Client: My target is an archaeal DUF99 family protein: MTNVMTVKKEIRILGLDTCRKGVIIGAVVRGGLYLDGVLRLHGADSTNSRAVAKYVRTSRYYPELRVVMTHDKRQTLNGKRLEKAVGLPLIQVATGPTPGYRRYLTKNGTANIRTRLPVETVTRIVALTWTQGKMPEPLRVSHLIAMSKPVALNRRV

The starting minibinder is: MIEKMTYEELIDLLKVLMGEEAAKEIEKSIKKYGNRKEAKEKLRQVVRVVLAQVLGEDVVEEK

This is the structural model for those sequences.
Amino acid sequence: MTNVMTVKKEIRILGLDTCRKGVIIGAVVRGGLYLDGVLRLHGADSTNSRAVAKYVRTSRYYPELRVVMTHDKRQTLNGKRLEKAVGLPLIQVATGPTPGYRRYLTKNGTANIRTRLPVETVTRIVALTWTQGKMPEPLRVSHLIAMSKPVALNRRV
Amino acid sequence: MIEKMTYEELIDLLKVLMGEEAAKEIEKSIKKYGNRKEAKEKLRQVVRVVLAQVLGEDVVEEK
Repeated sequence: MTNVMTVKKEIRILGLDTCRKGVIIGAVVRGGLYLDGVLRLHGADSTNSRAVAKYVRTSRYYPELRVVMTHDKRQTLNGKRLEKAVGLPLIQVATGPTPGYRRYLTKNGTANIRTRLPVETVTRIVALTWTQGKMPEPLRVSHLIAMSKPVALNRRV
Repeated sequence: MIEKMTYEELIDLLKVLMGEEAAKEIEKSIKKYGNRKEAKEKLRQVVRVVLAQVLGEDVVEEK
């Protein structure tokens, strides 16, 4: 077990969302407070865990990141492979009860999580990052971006 | 073009691209910056990504 007992309020966490086919949206957030950046990987690489990991590792955010959080609704990623290739602890979040996931109680509700991190560490991270809405902030922001669609933008200016 | 837009112009564009409610939710995570220049830069990054989502293309970050 690694000694990761120091979880600072401003811990940098990357959230990855796969809800839209053919693309992964990432959001880098300090704890649950500040959006530091966004990432987008489109195309065939978006369903390849090692390609996704390489994209993250070559991003300008990687040196500061401490944790990667995923909401892989489309199940396009292999968690073990992603974690190994990216070289950071992974927190996989599911929207409902899922085999192999554990339930974590937070003030904002129940999170279904699969991770190699200790329960105490995960609980602190989720508590720090779930400050509003239905998901921890890195996942909330990445999901909002992933769900964006044209709003009649070509009809009236 | 995006790199020359003001913060308010970027917010207006974001509202067009993703809808007013969703844009306001993104803005909450951005406005917490005390430095307006940093907030504008982060908003610009979001707008580029959202444009790519709407158009179905990769956004090229040029000089």

Where do they meet?

Consultant: Binder M18, I26 and V50 lie against a target patch comprising helical V141, L144 and I145 and nearby S148. The binder's third helix and preceding loop follow the target strand residues from L33 to R40. All structures and outcomes here are computed rather than measured, with each effect drawn from a comparison of predicted interfaces. Each mutant is judged against the parent sequence, the best design so far.

Client: Binder A22 grazes target L144, while Q53 touches target V23 and hydrogen-bonds to R40 and the A146 backbone. Is A22D+Q53Y predicted to bind better, worse or the same?

Consultant: Far worse, with no reliable pose. The ring may be too large, or aspartate unwelcome beside leucine, but their effects cannot be separated.

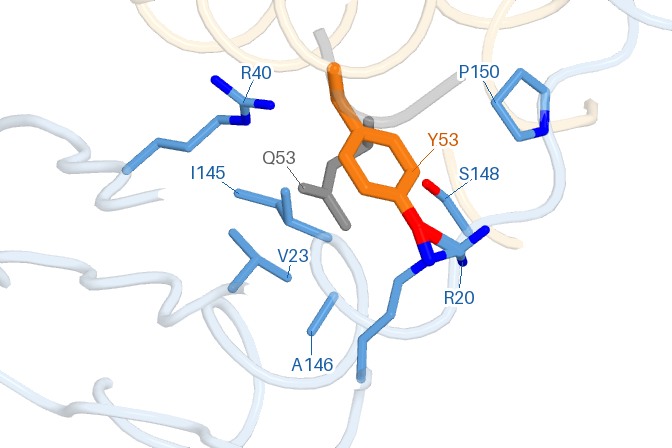
Q53Y near target V23, R40 and A146, with the old side chain gray, the new one orange and target residues blue. Throughout, dashed lines are the polar contacts of just the one model drawn; the discussion ignores those that don't recur across predictions.

Client: Binder I26 rests on target V141, L144 and I145, and S29 hydrogen-bonds to target E137 and R140. Binder G56 skims target R40 and H42, and the E57 backbone bonds to that arginine. How does predicted affinity change with I26A+S29N+G56L+E57D?

Consultant: It falls steeply, and the binder cannot be placed with confidence. Lost hydrophobic packing at position 26 is one possible cause.

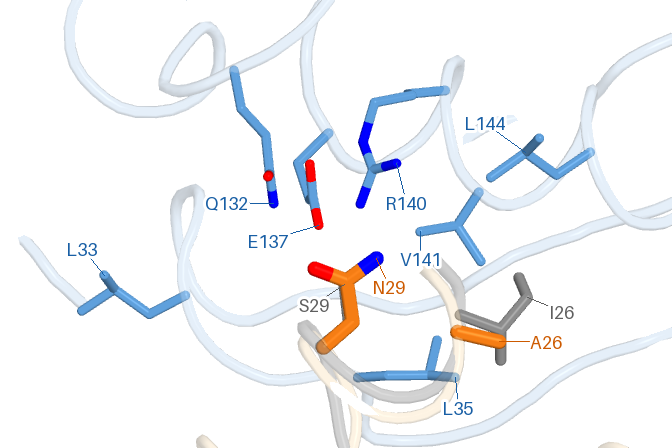
S29N and I26A laid onto the earlier pose, near target E137, R140, V141 and L144.

Client: Binder D58 only brushes target R40 and H42. Is the design improved by D58N?

Consultant: It appears not; predicted binding worsens greatly, and no clear pose emerges. Charge may matter, but such faint contacts do not explain the drop.

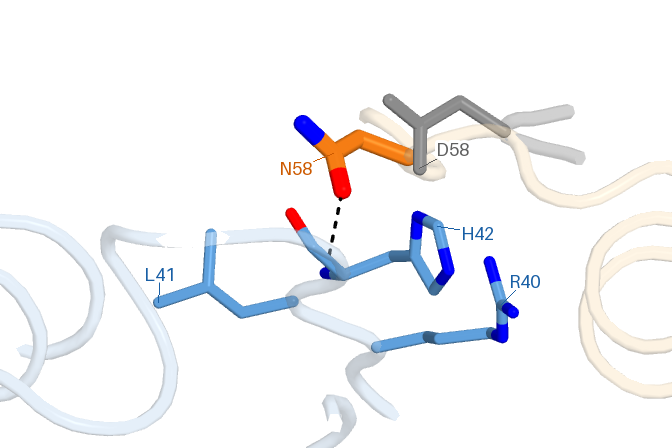
D58N beside target R40, L41 and H42.

Client: Binder M18 lies against target L144 and S148, with D58 at the rim. With M18R+D58W, would modelled binding suffer?

Consultant: Yes, severely, leaving no dependable pose. Burying a charge against leucine could be costly, though the tryptophan may also contribute.

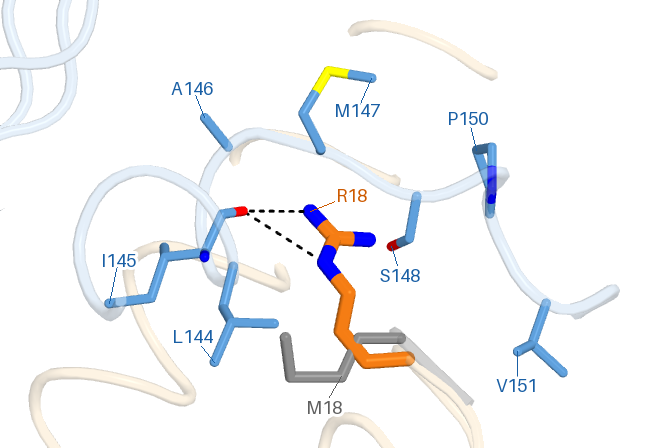
M18R near target L144, I145 and S148.

Client: Binder S29 bonds to target E137 and R140, and V50 touches target I145. Is S29D+V50A harmful or helpful to the predicted complex?

Consultant: Neither; it is roughly neutral and is not kept. The binder adopts a different pose in which neither new residue makes steady contact, so this says little about the original site.

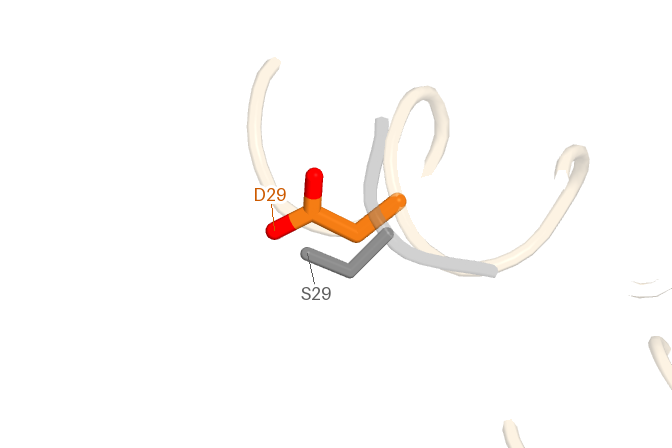
S29D, with the old binder laid onto the new pose and no target residue close enough to draw.

Client: Binder V16 scarcely reaches target V151. Is the target expected to be bound less tightly after V16E?

Consultant: No, more tightly in the prediction, making this the parent sequence. E16 meets target A152. Elsewhere, binder I30 gains target L35, and Q53 reaches target R20 and bonds to the I145 backbone. The benefit may come from subtle resettling across the interface.

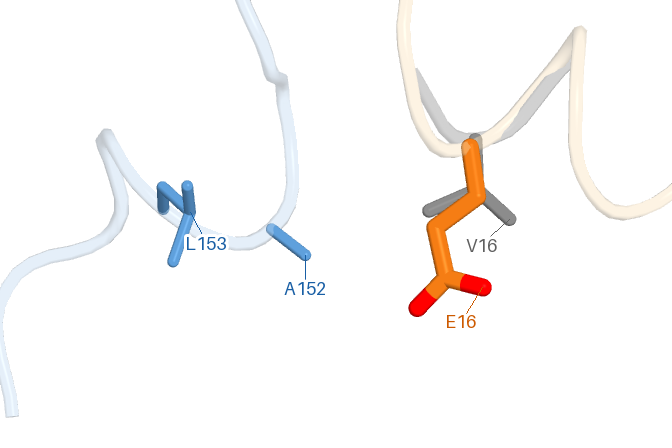
V16E beside target A152 and L153.

Client: Binder Q45 hydrogen-bonds to target Y61. Is Q45F predicted to be better, worse or the same?

Consultant: Worse. The ring leans on target R60 instead, and binder V54 loses target L153. A bulky aromatic may fit this polar spot poorly.

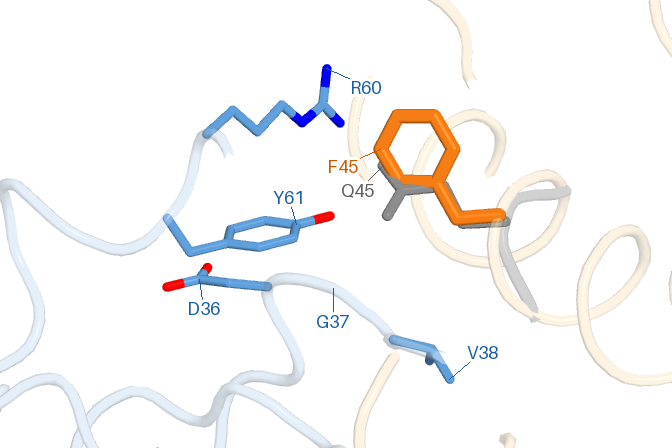
Q45F near target V38, R60 and Y61.

Client: Binder Y33 contacts target Y34 and L35, bonding to D36 and the L35 backbone. Binder Q53 contacts target R20 and R40, bonding to S148 and the I145 backbone. Describe the change in predicted affinity from Y33R+Q53I.

Consultant: Predicted affinity rises, and both mutations are kept. R33 retains target Y34 and forms a salt bridge with E10, despite nearing positive R30. I53 nestles against target R20, I25 and I145. Binder K42 and Q45 gain bonds to the target backbone, while the second helix loses some contacts. Either the charge pair or the nonpolar packing could be responsible.

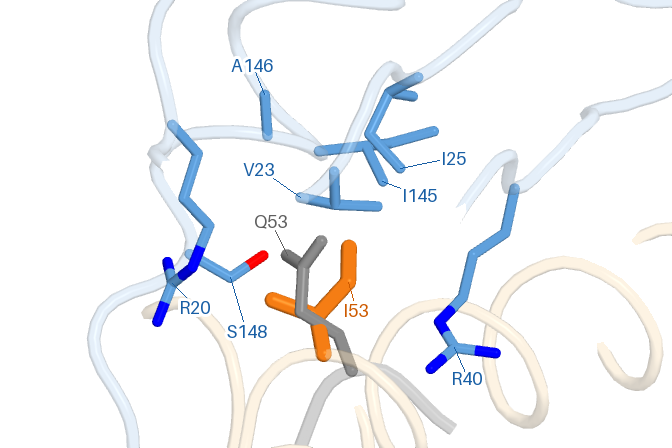
Q53I among target R20, I25 and I145.

Client: Binder I26 touches target L144 and I145, and S29 bonds to target L35 and E137. Binder Q45 bonds to target V38 and Y61, and V60 grazes target H42. Is the design improved by I26L+S29V+Q45F+V60E?

Consultant: It appears not; predicted binding worsens. L26 keeps only target I145, while V29 keeps its backbone bond and presses against target L35 and V141. F45 touches target V38, which binder V46 loses, and E60 has no stable partner. Q45F is a plausible culprit, having hurt alone.

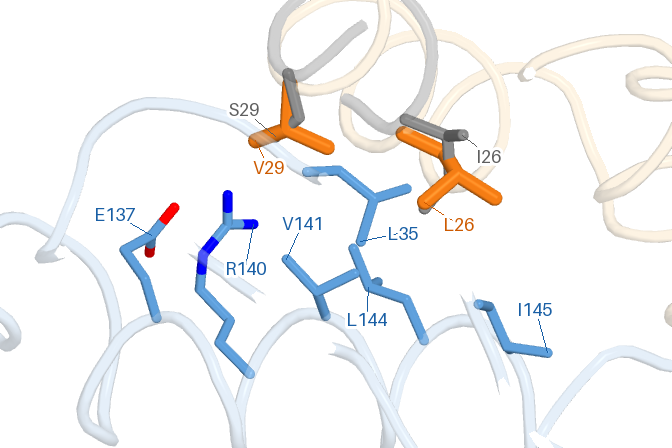
S29V and I26L near target L35, V141, L144 and I145.

Client: Binder R48 has no lasting target contact. With R48K, would predicted binding suffer?

Consultant: No, it would hold steady, and the parent sequence stays. Lysine also makes no steady contact, and preserving the charge probably makes it tolerable, although binder Q45 loses its hold on target V38.

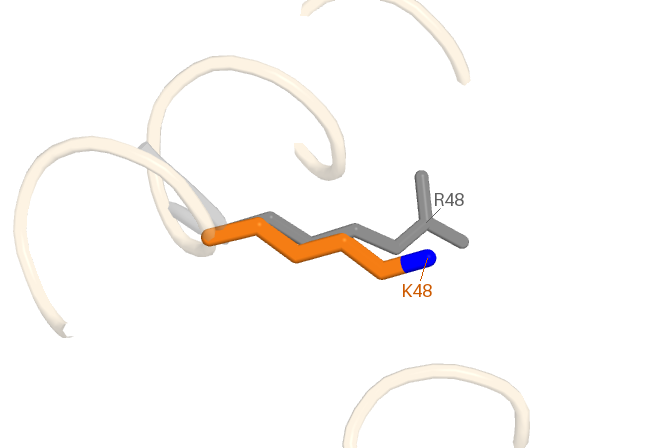
R48K, with no target residue close enough to draw.

Client: Binder V46 sits against target V38. Is V46P harmful or helpful?

Consultant: Very harmful, by prediction. Proline still touches V38, but binder K42 loses contacts with target L35 and D36 and approaches positive R30, while Q45 loses its bond to target Y61. Lacking a backbone amide hydrogen, proline probably distorts the third helix.

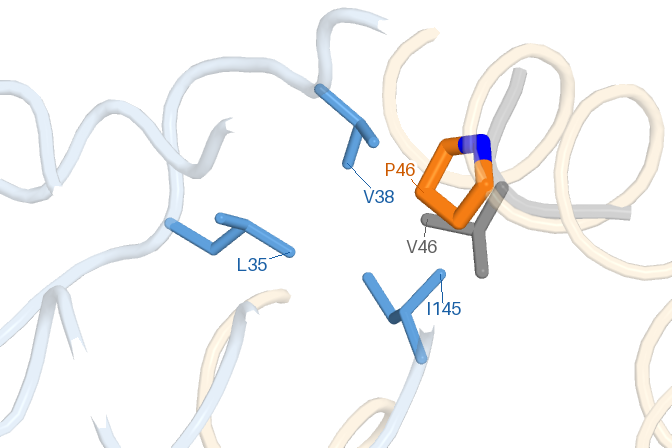
V46P near target L35, V38 and I145.

Client: Binder E16 now skims target P150 and V151, and A52 rests on target R40. Binder D58 has no steady partner, and V60 brushes target H42. Is looser binding expected after E16A+A52G+D58E+V60E?

Consultant: Yes, much looser binding is predicted. A16 makes backbone bonds with target V151 and A152, but G52 hardly reaches target R40. E58 merely grazes target P150 and L153, and E60 finds no lasting contact. Glycine may weaken both packing and helix, though it is not tested alone.

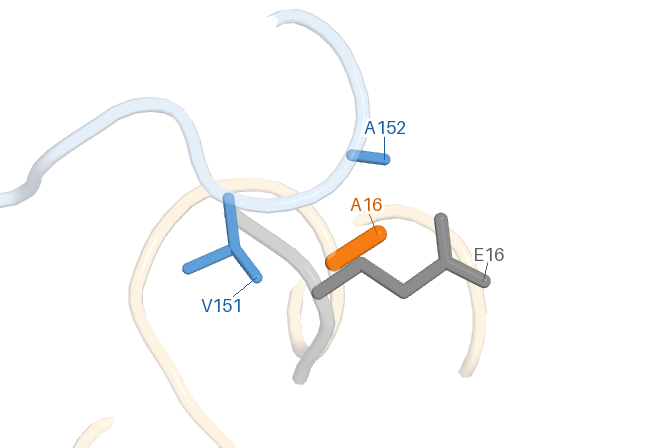
E16A beside target V151 and A152.

Client: Binder Q45 touches target V38 and bonds to its backbone and to Y61. Is Q45K predicted to bind better, worse or the same?

Consultant: Worse. Those contacts vanish, and lysine sits near target R60, where the positive charges probably repel.

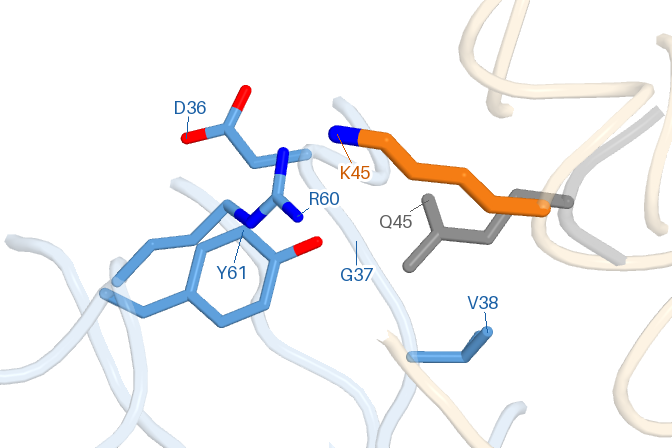
Q45K near target V38, R60 and Y61.

Client: Binder V49 lies against target V38 and R40. What happens to predicted affinity with V49Y?

Consultant: It falls sharply. Tyrosine keeps both partners and adds target L39, but binder V46 loses target V38, and K42 replaces R33 near the target's positive R30. The larger ring may wedge the helix away from the strand.

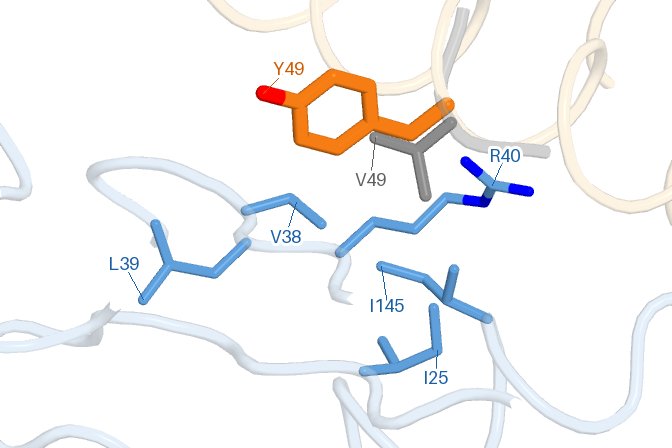
V49Y against target V38, L39 and R40.

Client: Binder L17 lightly touches target S148, K149 and P150. Binder R33 pairs with target E10 and contacts Y34, close to R30. Is the design improved by L17T+R33L?

Consultant: It appears not; computed binding weakens. T17 gains a backbone bond with target K149 and contact with L153, while L33 keeps only target Y34. Losing the salt bridge may outweigh those gains, but either mutation could be responsible.

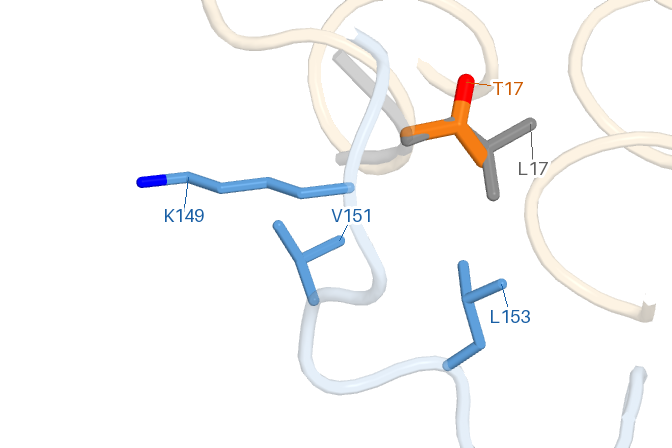
L17T near target K149, V151 and L153.

Client: Binder E16 and L17 skim the target loop around P150, V54 rests on that proline, and V50 grazes target I145 and S148. With E16I+L17F+V50Q+V54G, would modelled binding suffer?

Consultant: Yes, greatly, and no trustworthy pose remains. Replacing the valines with glutamine and glycine may undermine hydrophobic packing, though no single mutation can be blamed.

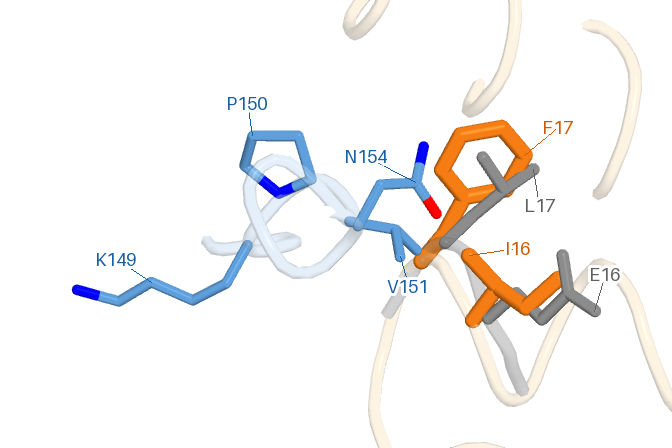
L17F and E16I laid onto the earlier pose, near target K149, P150 and V151.

Client: Binder S29 bonds to target L35 and E137, and Q45 to target V38 and Y61. Binder E57 and K63 lack steady partners. Is S29V+Q45N+E57D+K63Q harmful or helpful?

Consultant: Helpful in the prediction, so all four are kept. V29 retains the backbone bond to target L35 and trades the E137 bond for packing against L35 and V141. N45 only brushes its surroundings, D57 grazes target R40, and Q63 stays free. The valine's nonpolar fit is a plausible reason, but it is never isolated and also appears in a losing mutant.

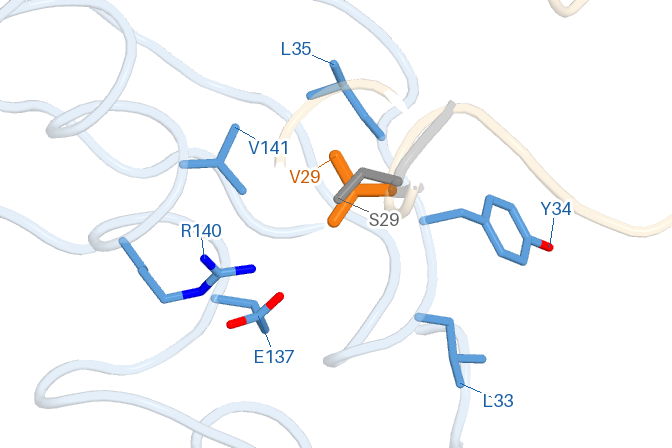
S29V near target L35, E137 and V141.

Client: Which design is best overall?

Consultant: The one carrying V16E+S29V+Y33R+Q45N+Q53I+E57D+K63Q. It is predicted to bind far better than the start, with a confidently modelled interface: MIEKMTYEELIDLLKELMGEEAAKEIEKVIKKRGNRKEAKEKLRNVVRVVLAIVLGDDVVEEQ

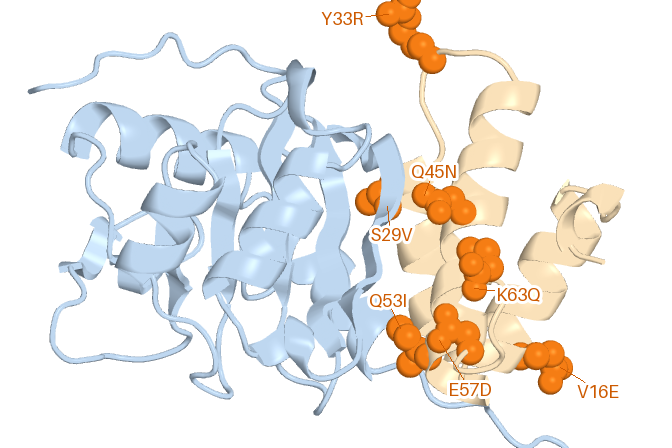
The final complex, with the target pale blue, the binder pale orange and side chains that differ from the start as orange spheres.

Client: What does this target want from a binder?

Consultant: The predictions favor a center of moderately sized hydrophobic side chains. Binder M18 and I26 cover target L144 and I145, V29 meets target L35 and V141, V46 and V49 cover target V38, and I53 reaches target R20, I25 and I145. Binder A52 and V54 extend this packing to target R40 and P150, respectively.

Around that center they favor polar residues: binder E25 pairing with target R140, K42 bonding to the target L35 backbone, and D58 bonding to target H42. Glutamate at binder position 16 is the only mutation shown to help alone, although its final bond to target V151 uses the backbone. Arginine at 33 and asparagine at 45 succeed only in combinations, and neither is a main final contact.

The predictions argue against proline at binder position 46, tyrosine at 49, phenylalanine or lysine at 45, and asparagine at 58. An added contact is a poor bargain if it unseats the neighbors.